Q: The target is pheromone-binding protein-related protein 2 from Ceratitis capitata.

Target sequence: MKLILTFLFVCGLIISNTEANDLVDKVTKLAQECKGSTGASDADYENLLNYQAPNTDKGKCLTECVLKKSGALGENNKINEAVMVEFIKAGAAGDASIEKIGMEGLQACLKVPQHPNACENAAALNACFTKNLRAKGFKGLPA

Starting minibinder: SEEERERRLRAIAIIIQLISFAQFVKTKLEKNGASEGEIEEAKEALLEPLEEIIAKSLGSPEEREKYLRKFDAVFA

In silico complex, binder last:
């Protein structure tokens, strides 16, 4: 009981603290910029943040834009592993269990075959990350 | 205004992450054999910051209710 309450209290502080807000600010700013440049809808923006694979052409290009601007996807359309490790560690905010989930997802998704279309390639990688995260309990908004 | 729109979109991102985290927490508690009382305590602990950001950042009552309903659904 005390261990579970301590975990929830710490995670609640992480979500409301400056470090977690800084990460969301960075992702949100990139997503807003890319939403403008790709013409993606509000629904595409929400899907990107909601651990869902993109389901529109503009949503796929939104994903590609965000991954490239963040540095997670190189101009060669390959995952930049060092950048992804940095993002996983930042997102985990010191929680070893969350970090492990992220690292295992990254390793699984390095095996995704490259797609010659850049937007489709980014969408396939996002779908892989989403699948792995959802399998481990990061399911996004209920329907 | 563009600033209000950007703040709303930012708040939506935080709300989605908090609700997604709540799903992760509930799943982990259930796998570890947490009681209904322990899960309810977790729900209440997460609800407080969620209500705060919703109240500060979303002007539409319909949008506020949407995210509160989705949060409640996590623990249904």
């Amino acid at each position: 009981m005390k261990l579970i309450l301590t975990f929830l209290f710490v995670c609640g502080l992480i979500i409301s603290n400056t470090e977690a807000n800084d990460l969301v600010d960075k992702v949100t700013k990139l997503a807003q910029e890319c939403k403008g440049s790709t013409g993606a809808s509000d629904a595409d923006y929400e899907n990107l943040l909601n651990y869902q694979a993109p389901n529109t052409d503009k949503g796929k290009c939104l994903t590609e834009c965000v991954l490239k601007k963040s540095g997670a996807l190189g101009e060669n359309n390959k995952i930049n592993e060092a950048v992804m490790v940095e993002f996983i560690k930042a997102g985990a905010a010191g929680d070893a269990s969350i970090e492990k989930i992220g690292m295992e997802g990254l390793q699984a998704c390095l095996k995704v075959p490259q797609h010659p279309n850049a937007c489709e390639n980014a969408a396939a990688l996002n779908a892989c990350f989403t699948k792995n995260l959802r399998a481990k309990g990061f399911k996004g908004l209920p329907a | 205004s563009e600033e209000e729109r950007e703040r709303r979109l930012r708040a939506i991102a935080i709300i989605i992450q908090l609700i997604s985290f709540a799903q992760f927490v509930k799943t982990k508690l259930e796998k570890n054999g947490a009681s209904e009382g322990e899960i309810e305590e977790a729900k209440e602990a997460l609800l407080e910051p969620l209500e705060e950001i919703i109240a500060k950042s979303l002007g539409s009552p319909e949008e506020r209710e949407k995210y509160l309903r989705k949060f409640d659904a996590v623990f249904a």

A: All structures and outcomes here come from a predictive model, and real binding may differ.

Q: What does the binder replacement Arg10→Lys do?

A: Arg10, in helix 1, has no assignable partners because the starting binder cannot be placed reliably. The calculation shows essentially no change, so the start remains the parent. Lys10 keeps the positive charge, forming a salt bridge with the target's Asp25 and resting against Thr28.

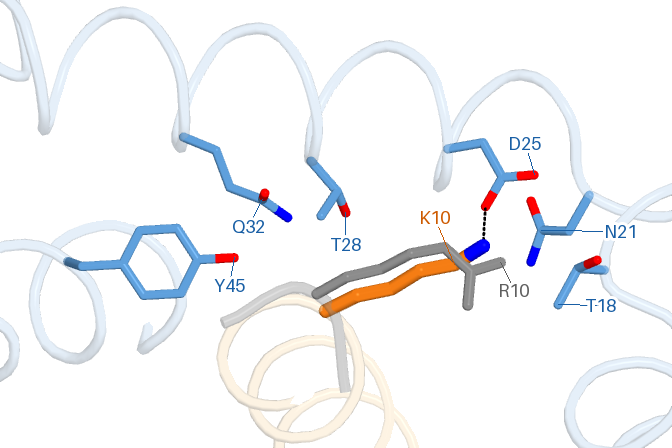
Arg10→Lys near target Asp25 and Thr28, with the old side chain gray, the new one orange and target residues blue. These views use one predicted model apiece and draw its polar contacts as dashes; only those that persist from model to model count as bonds in the text.

Q: What about Leu9→Ile with Gln23→Val?

A: Both lie in helix 1, again without defined partners. The pair is disfavored by the calculation and dropped. The binder's placement stays uncertain, so contacts offer no explanation.

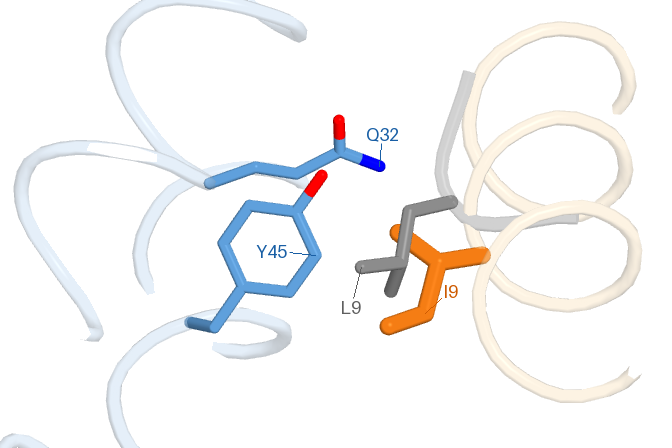
Leu9→Ile near target Gln32 and Tyr45.

Q: And Lys66→Tyr, in helix 3?

A: Lys66 likewise has no known partner. This replacement is predicted to stabilize the complex, and the design becomes the parent. The binder now settles into place, although Tyr66 only grazes the target's Leu141, too little to explain the gain.

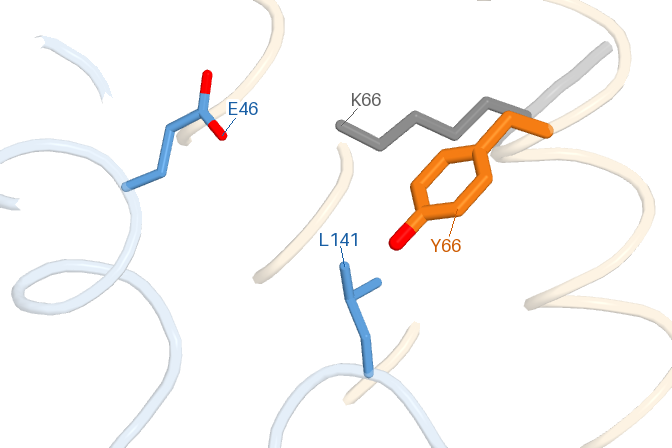
Lys66→Tyr near target Glu46 and Leu141.

Q: How do Leu9→Lys and Ile16→Met fare?

A: Leu9 lies against the target's Gln32 and Tyr45, its backbone hydrogen bonding to Tyr45, while Ile16 meets Leu49 and Leu141. The result is a large predicted loss, and the parent stays. No dependable binding position survives. Nonpolar packing probably suffers, though either replacement could be responsible.

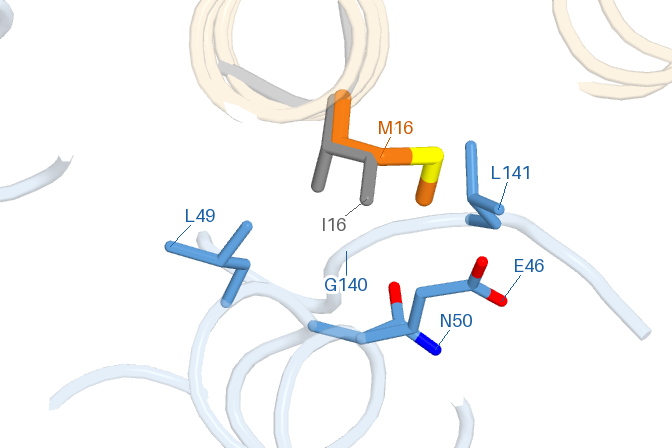
Ile16→Met, laid onto the parent's pose, near target Leu49 and Leu141.

Q: What happens with Arg10→Phe?

A: In this parent, Arg10 forms a salt bridge with the target's Asp25 and touches Thr28. The calculation disfavors the replacement, which is discarded. The binder's position becomes uncertain. Since lysine was tolerated earlier, a positive charge opposite Asp25 seems to be what matters.

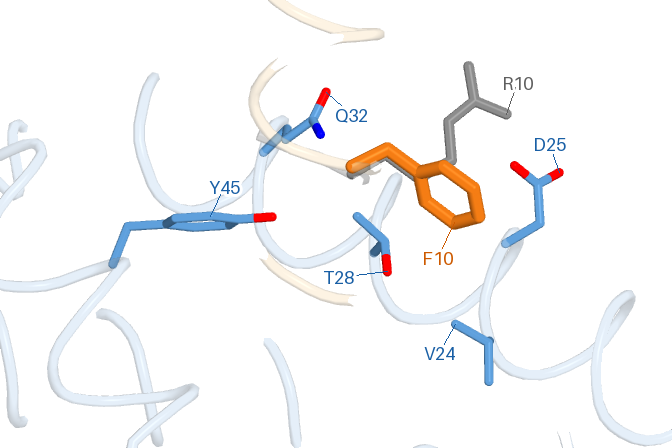
Arg10→Phe near target Asp25 and Thr28.

Q: What of Val25→Leu with Asn32→Gln?

A: Late in helix 1, Val25 touches the target's Phe7 and Asn32 its Leu3. The prediction hardly moves, and the parent stands. Leu25 still meets Phe7, Gln32 brushes Leu3 and Phe7, and binder Ser20 gains contact with target Gly140. These conservative replacements apparently preserve much the same fit.

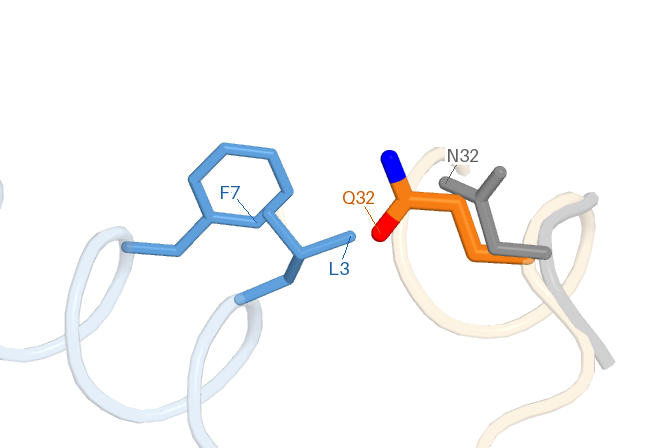
Asn32→Gln near target Leu3 and Phe7.

Q: How about Gln23→Arg with Leu46→Tyr?

A: Gln23 hydrogen bonds to the target's Gly140 backbone, and Leu46, in helix 2, rests on its Cys11. Together they give a large predicted gain and are carried forward. Arg23 hydrogen bonds to the backbone of target Lys139, Gly140 and Leu141 and lies against Lys139 and Pro142, whereas Tyr46 makes only glancing contacts. Binder Phe21 and Phe24 also reach target Phe138 and Gly137, respectively. Arginine's reach and multiple donors plausibly secure this terminal loop, though its effect is not isolated.

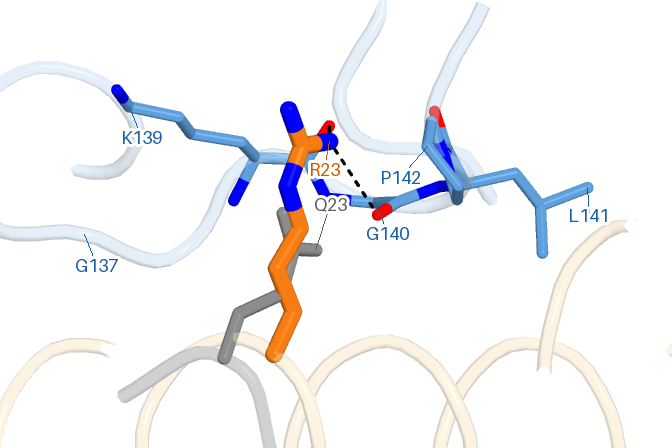
Gln23→Arg beside target Lys139, Gly140, Leu141 and Pro142.

Q: What follows from Phe24→Leu, Leu29→Asp and Ala45→Glu?

A: Phe24 nestles among the target's Ile98, Ile101, Gly137 and Phe138, Leu29 touches its Met1, and Ala45 skims its Phe9. The trio is predicted to destabilize the complex greatly and is set aside. The binder shifts, and its Arg8 loses salt bridges to target Asp42 and Glu46. Leu24 misses Ile101, while Asp29 and Glu45 meet target Leu3 and Phe7. A smaller side chain and charges against greasy surfaces may both contribute.

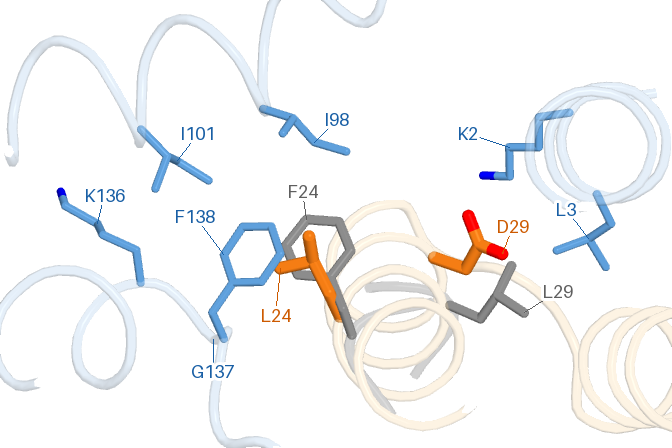
Phe24→Leu and Leu29→Asp near target Leu3, Ile98, Ile101 and Phe138.

Q: And Ser20→Phe with Glu36→Pro?

A: Ser20 touches the target's Tyr51 and Gly140, while Glu36, in helix 2, has no lasting partner. The calculation strongly disfavors the pair, so neither is kept. With the binder no longer reliably placed, contacts cannot show which replacement is responsible.

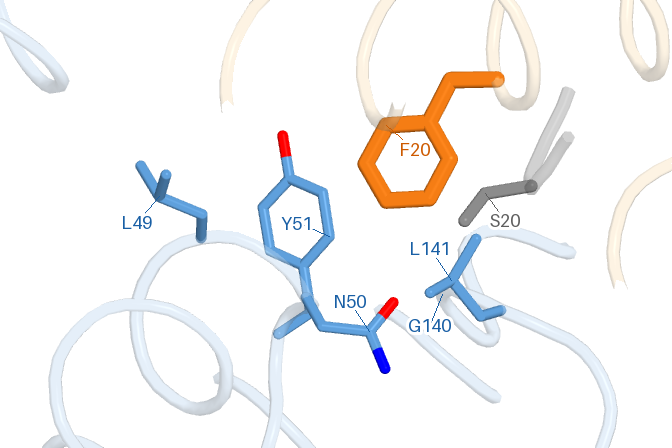
Ser20→Phe near target Tyr51 and Gly140.

Q: What do Arg5→Glu, Ile15→Ala and Thr27→Asp do?

A: Of these helix 1 residues, only Arg5 is steadily near the target, facing the similarly charged Lys35. The combination is favored by the calculation and becomes the parent. Binder Leu9 now reaches target Lys35, and Ile16 reaches Glu46, while Ala15 and Asp27 stay unengaged. Relieved repulsion may help, but Glu5 itself sits near the target's negative Asp42, so the cause is unclear.

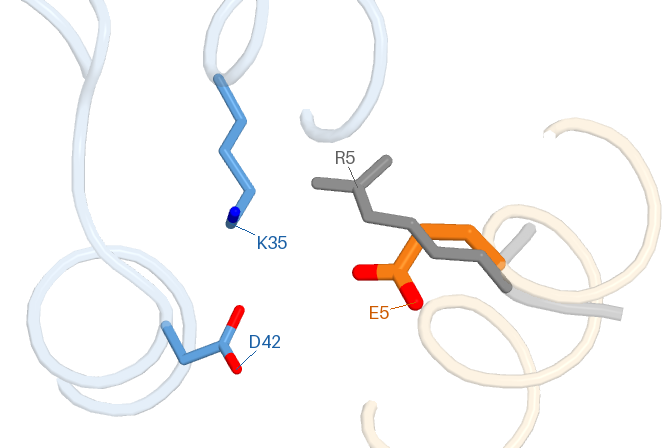
Arg5→Glu near target Lys35 and Asp42.

Q: How does Phe21→Gln fare?

A: Phe21, midway along helix 1, contacts the target's Phe9, Val10 and Phe138. The predicted effect is neutral, leaving the parent unchanged. Gln21 merely brushes target Leu13 and Ile14, suggesting that the ring's packing contributes little.

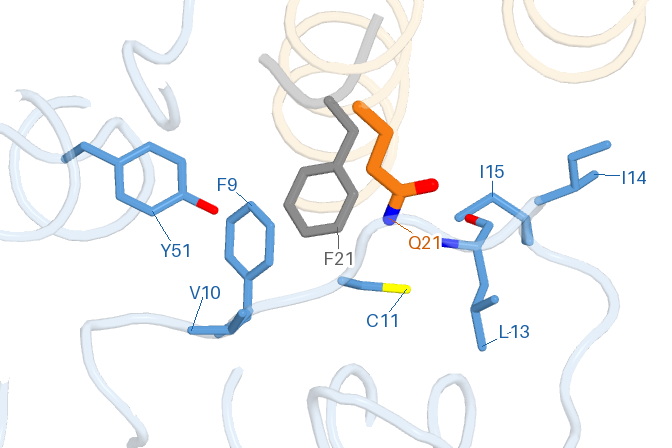
Phe21→Gln near target Phe9, Val10, Leu13 and Ile14.

Q: And Phe21→Ile?

A: This removes the same ring from the same partners. Neither gain nor loss is predicted, and Phe21 stays. Ile21 lightly touches target Leu8 and Cys11. The position appears to accept both polar and nonpolar side chains.

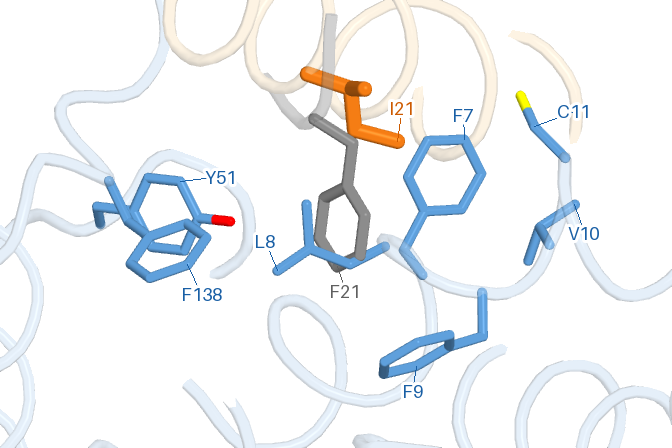
Phe21→Ile near target Leu8, Cys11 and Phe138.

Q: What about Ser20→Phe with Ile53→Thr?

A: Ser20 still touches the target's Tyr51 and Gly140, and Ile53, in helix 2, has no steady partner. This pair is predicted to stabilize the complex and gives the new parent. Phe20 adds target Phe138 to serine's contacts, plausibly filling an aromatic nook, while Thr53 stays unengaged. Binder Asp27 gains a salt bridge to target Lys139, though Arg23 loses some of its hold on the loop. The earlier loss with Phe20 may therefore reflect Pro36 or the different parent.

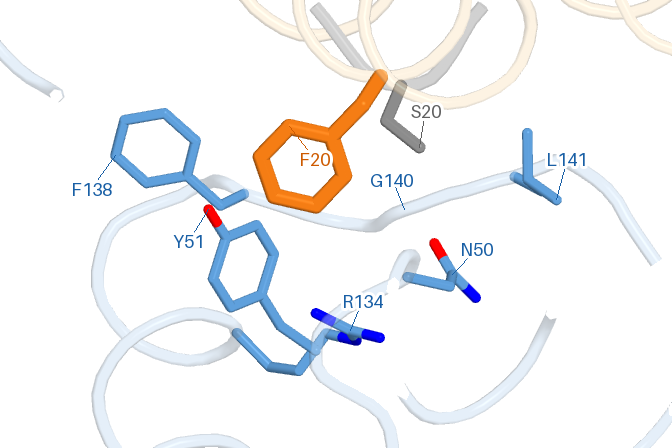
Ser20→Phe among target Tyr51, Phe138 and Gly140.

Q: What happens with Gln17→Leu and Leu18→Glu?

A: Gln17 hydrogen bonds to the target's Leu49 backbone, while Leu18 has no regular contact. A large predicted loss follows, and both are dropped. The binder docks differently, with Leu17 on target Phe87 and Glu18 on Gly91. Losing the hydrogen bond may unseat helix 1, although the new charge could also matter.

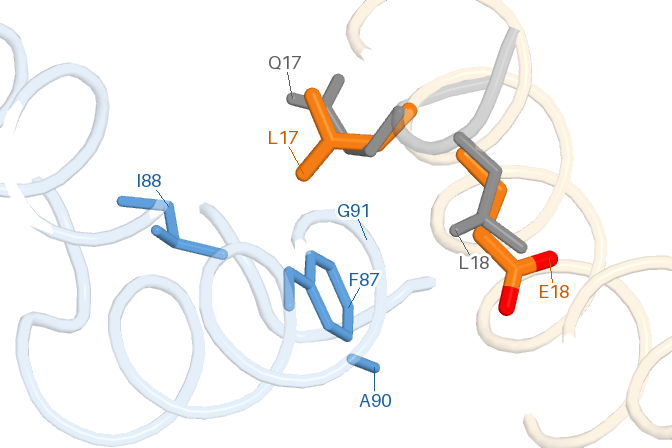
Gln17→Leu and Leu18→Glu near target Phe87 and Gly91, with the old binder laid onto the new pose.

Q: And Phe20→Gln?

A: Phe20 sits among the target's Tyr51, Phe138 and Gly140. Replacing it is disfavored by the calculation, so it stays. Gln20 hydrogen bonds to target Asn50 and the Leu49 backbone but misses Phe138, and binder Ala13 and Gln17 lose their contacts with Leu49. The new hydrogen bonds apparently cannot make up for the ring.

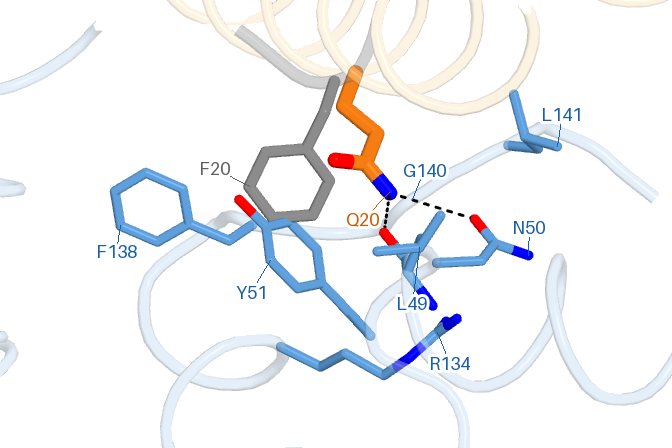
Phe20→Gln near target Leu49, Asn50, Tyr51 and Phe138.

Q: How do Phe20→Asn, Val25→Leu and Tyr66→Lys fare?

A: Phe20 has those same partners, Val25 touches the target's Phe7, and Tyr66 now lies against its Glu46 and hydrogen bonds to it. The design is predicted to destabilize the complex and is not kept. Asn20 bonds to the target's Leu141 backbone but misses Phe138, Leu25 moves to Leu8, and Lys66 forms a salt bridge with Glu46. Earlier single replacements suggest that losing either ring could contribute.

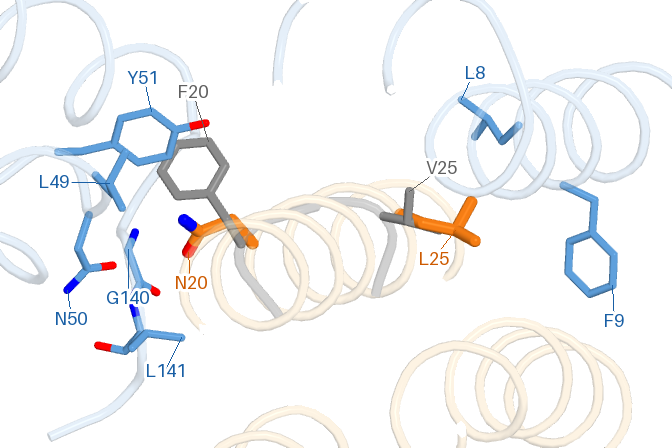
Phe20→Asn and Val25→Leu near target Leu8, Tyr51 and Leu141.

Q: What does Ala13→Gly do?

A: Ala13, in helix 1, presses against the target's Leu49. The calculation strongly disfavors this replacement, and alanine is retained. Gly13 scarcely reaches Leu49, and binder Glu6 loses target Gln32. The missing methyl group probably leaves a gap, and glycine may also loosen the helix.

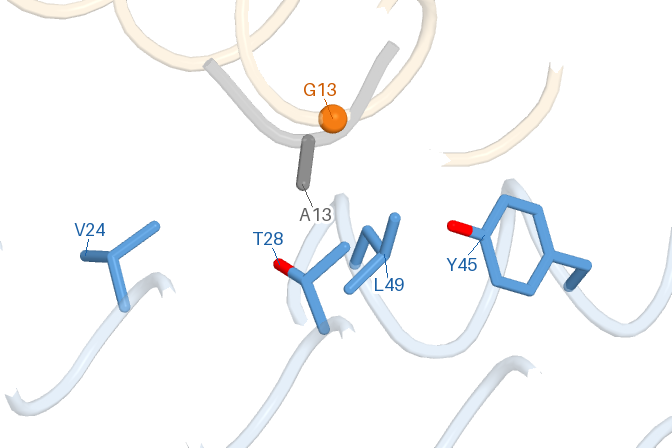
Ala13→Gly near target Tyr45 and Leu49.

Q: What about Ile16→Arg, Leu29→Val and Tyr46→Met?

A: Ile16 fits among the target's Glu46, Leu49, Asn50 and Leu141, Leu29 has no steady partner, and Tyr46 touches its Cys11. The predicted loss is large, so the parent stays. The binder has no clear position. Crowding a long, charged side chain between two target leucines is a likely cause, though it is not isolated.

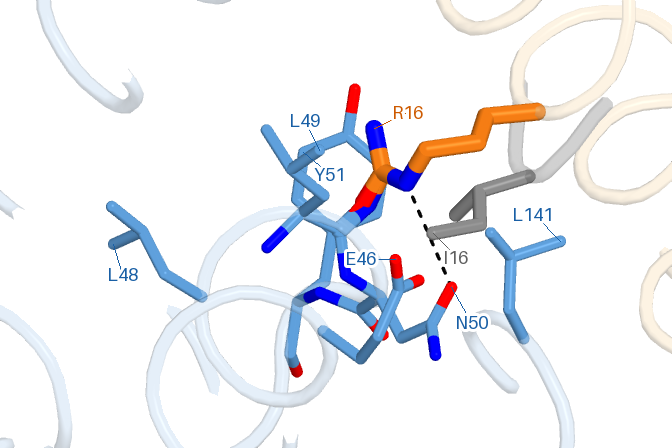
Ile16→Arg near target Glu46, Leu49, Asn50 and Leu141.

Q: Which design comes out best overall?

A: The one that introduced Ser20→Phe and Ile53→Thr, which also carries Arg5→Glu, Ile15→Ala, Gln23→Arg, Thr27→Asp, Leu46→Tyr and Lys66→Tyr. It shows a large predicted gain over the start and a confidently modelled interface.

Final sequence: SEEEEERRLRAIAIAIQLIFFARFVKDKLEKNGASEGEIEEAKEAYLEPLEETIAKSLGSPEEREYYLRKFDAVFA

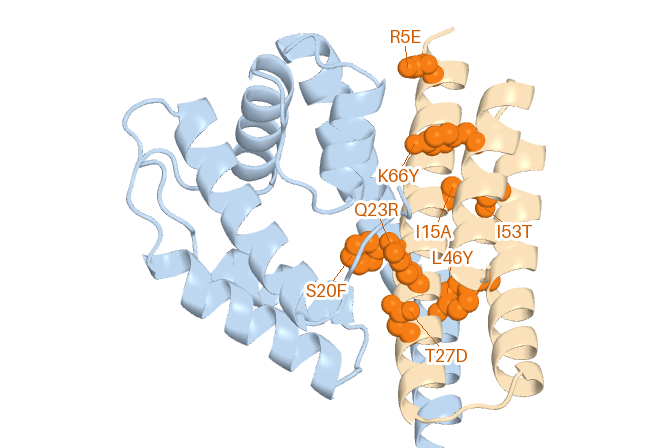
The final complex, with the target pale blue, the binder pale orange and side chains that differ from the start as orange spheres.

Q: What does this target want from a binder?

A: The predictions favor an interface carried mainly by helix 1. Single replacements support a positive charge at binder position 10 facing target Asp25, alanine at 13 against Leu49, and an aromatic ring at 20 between Tyr51 and Phe138. They also support tyrosine at 66 in helix 3, which ends up beside target Glu46.

Combined replacements suggest, less firmly, keeping binder Leu9, Ile16 and Phe24 for nonpolar packing, Gln17 to bond with the target's Leu49 backbone, and Arg23 to bond with its terminal loop. Binder position 21 appears permissive.

The predictions argue against glycine at 13, losing the charge at 10, and trading the ring at 20 for a polar side chain. Designs that put charges into the nonpolar contacts at binder positions 9, 16 or 29 are also disfavored, though always alongside other replacements.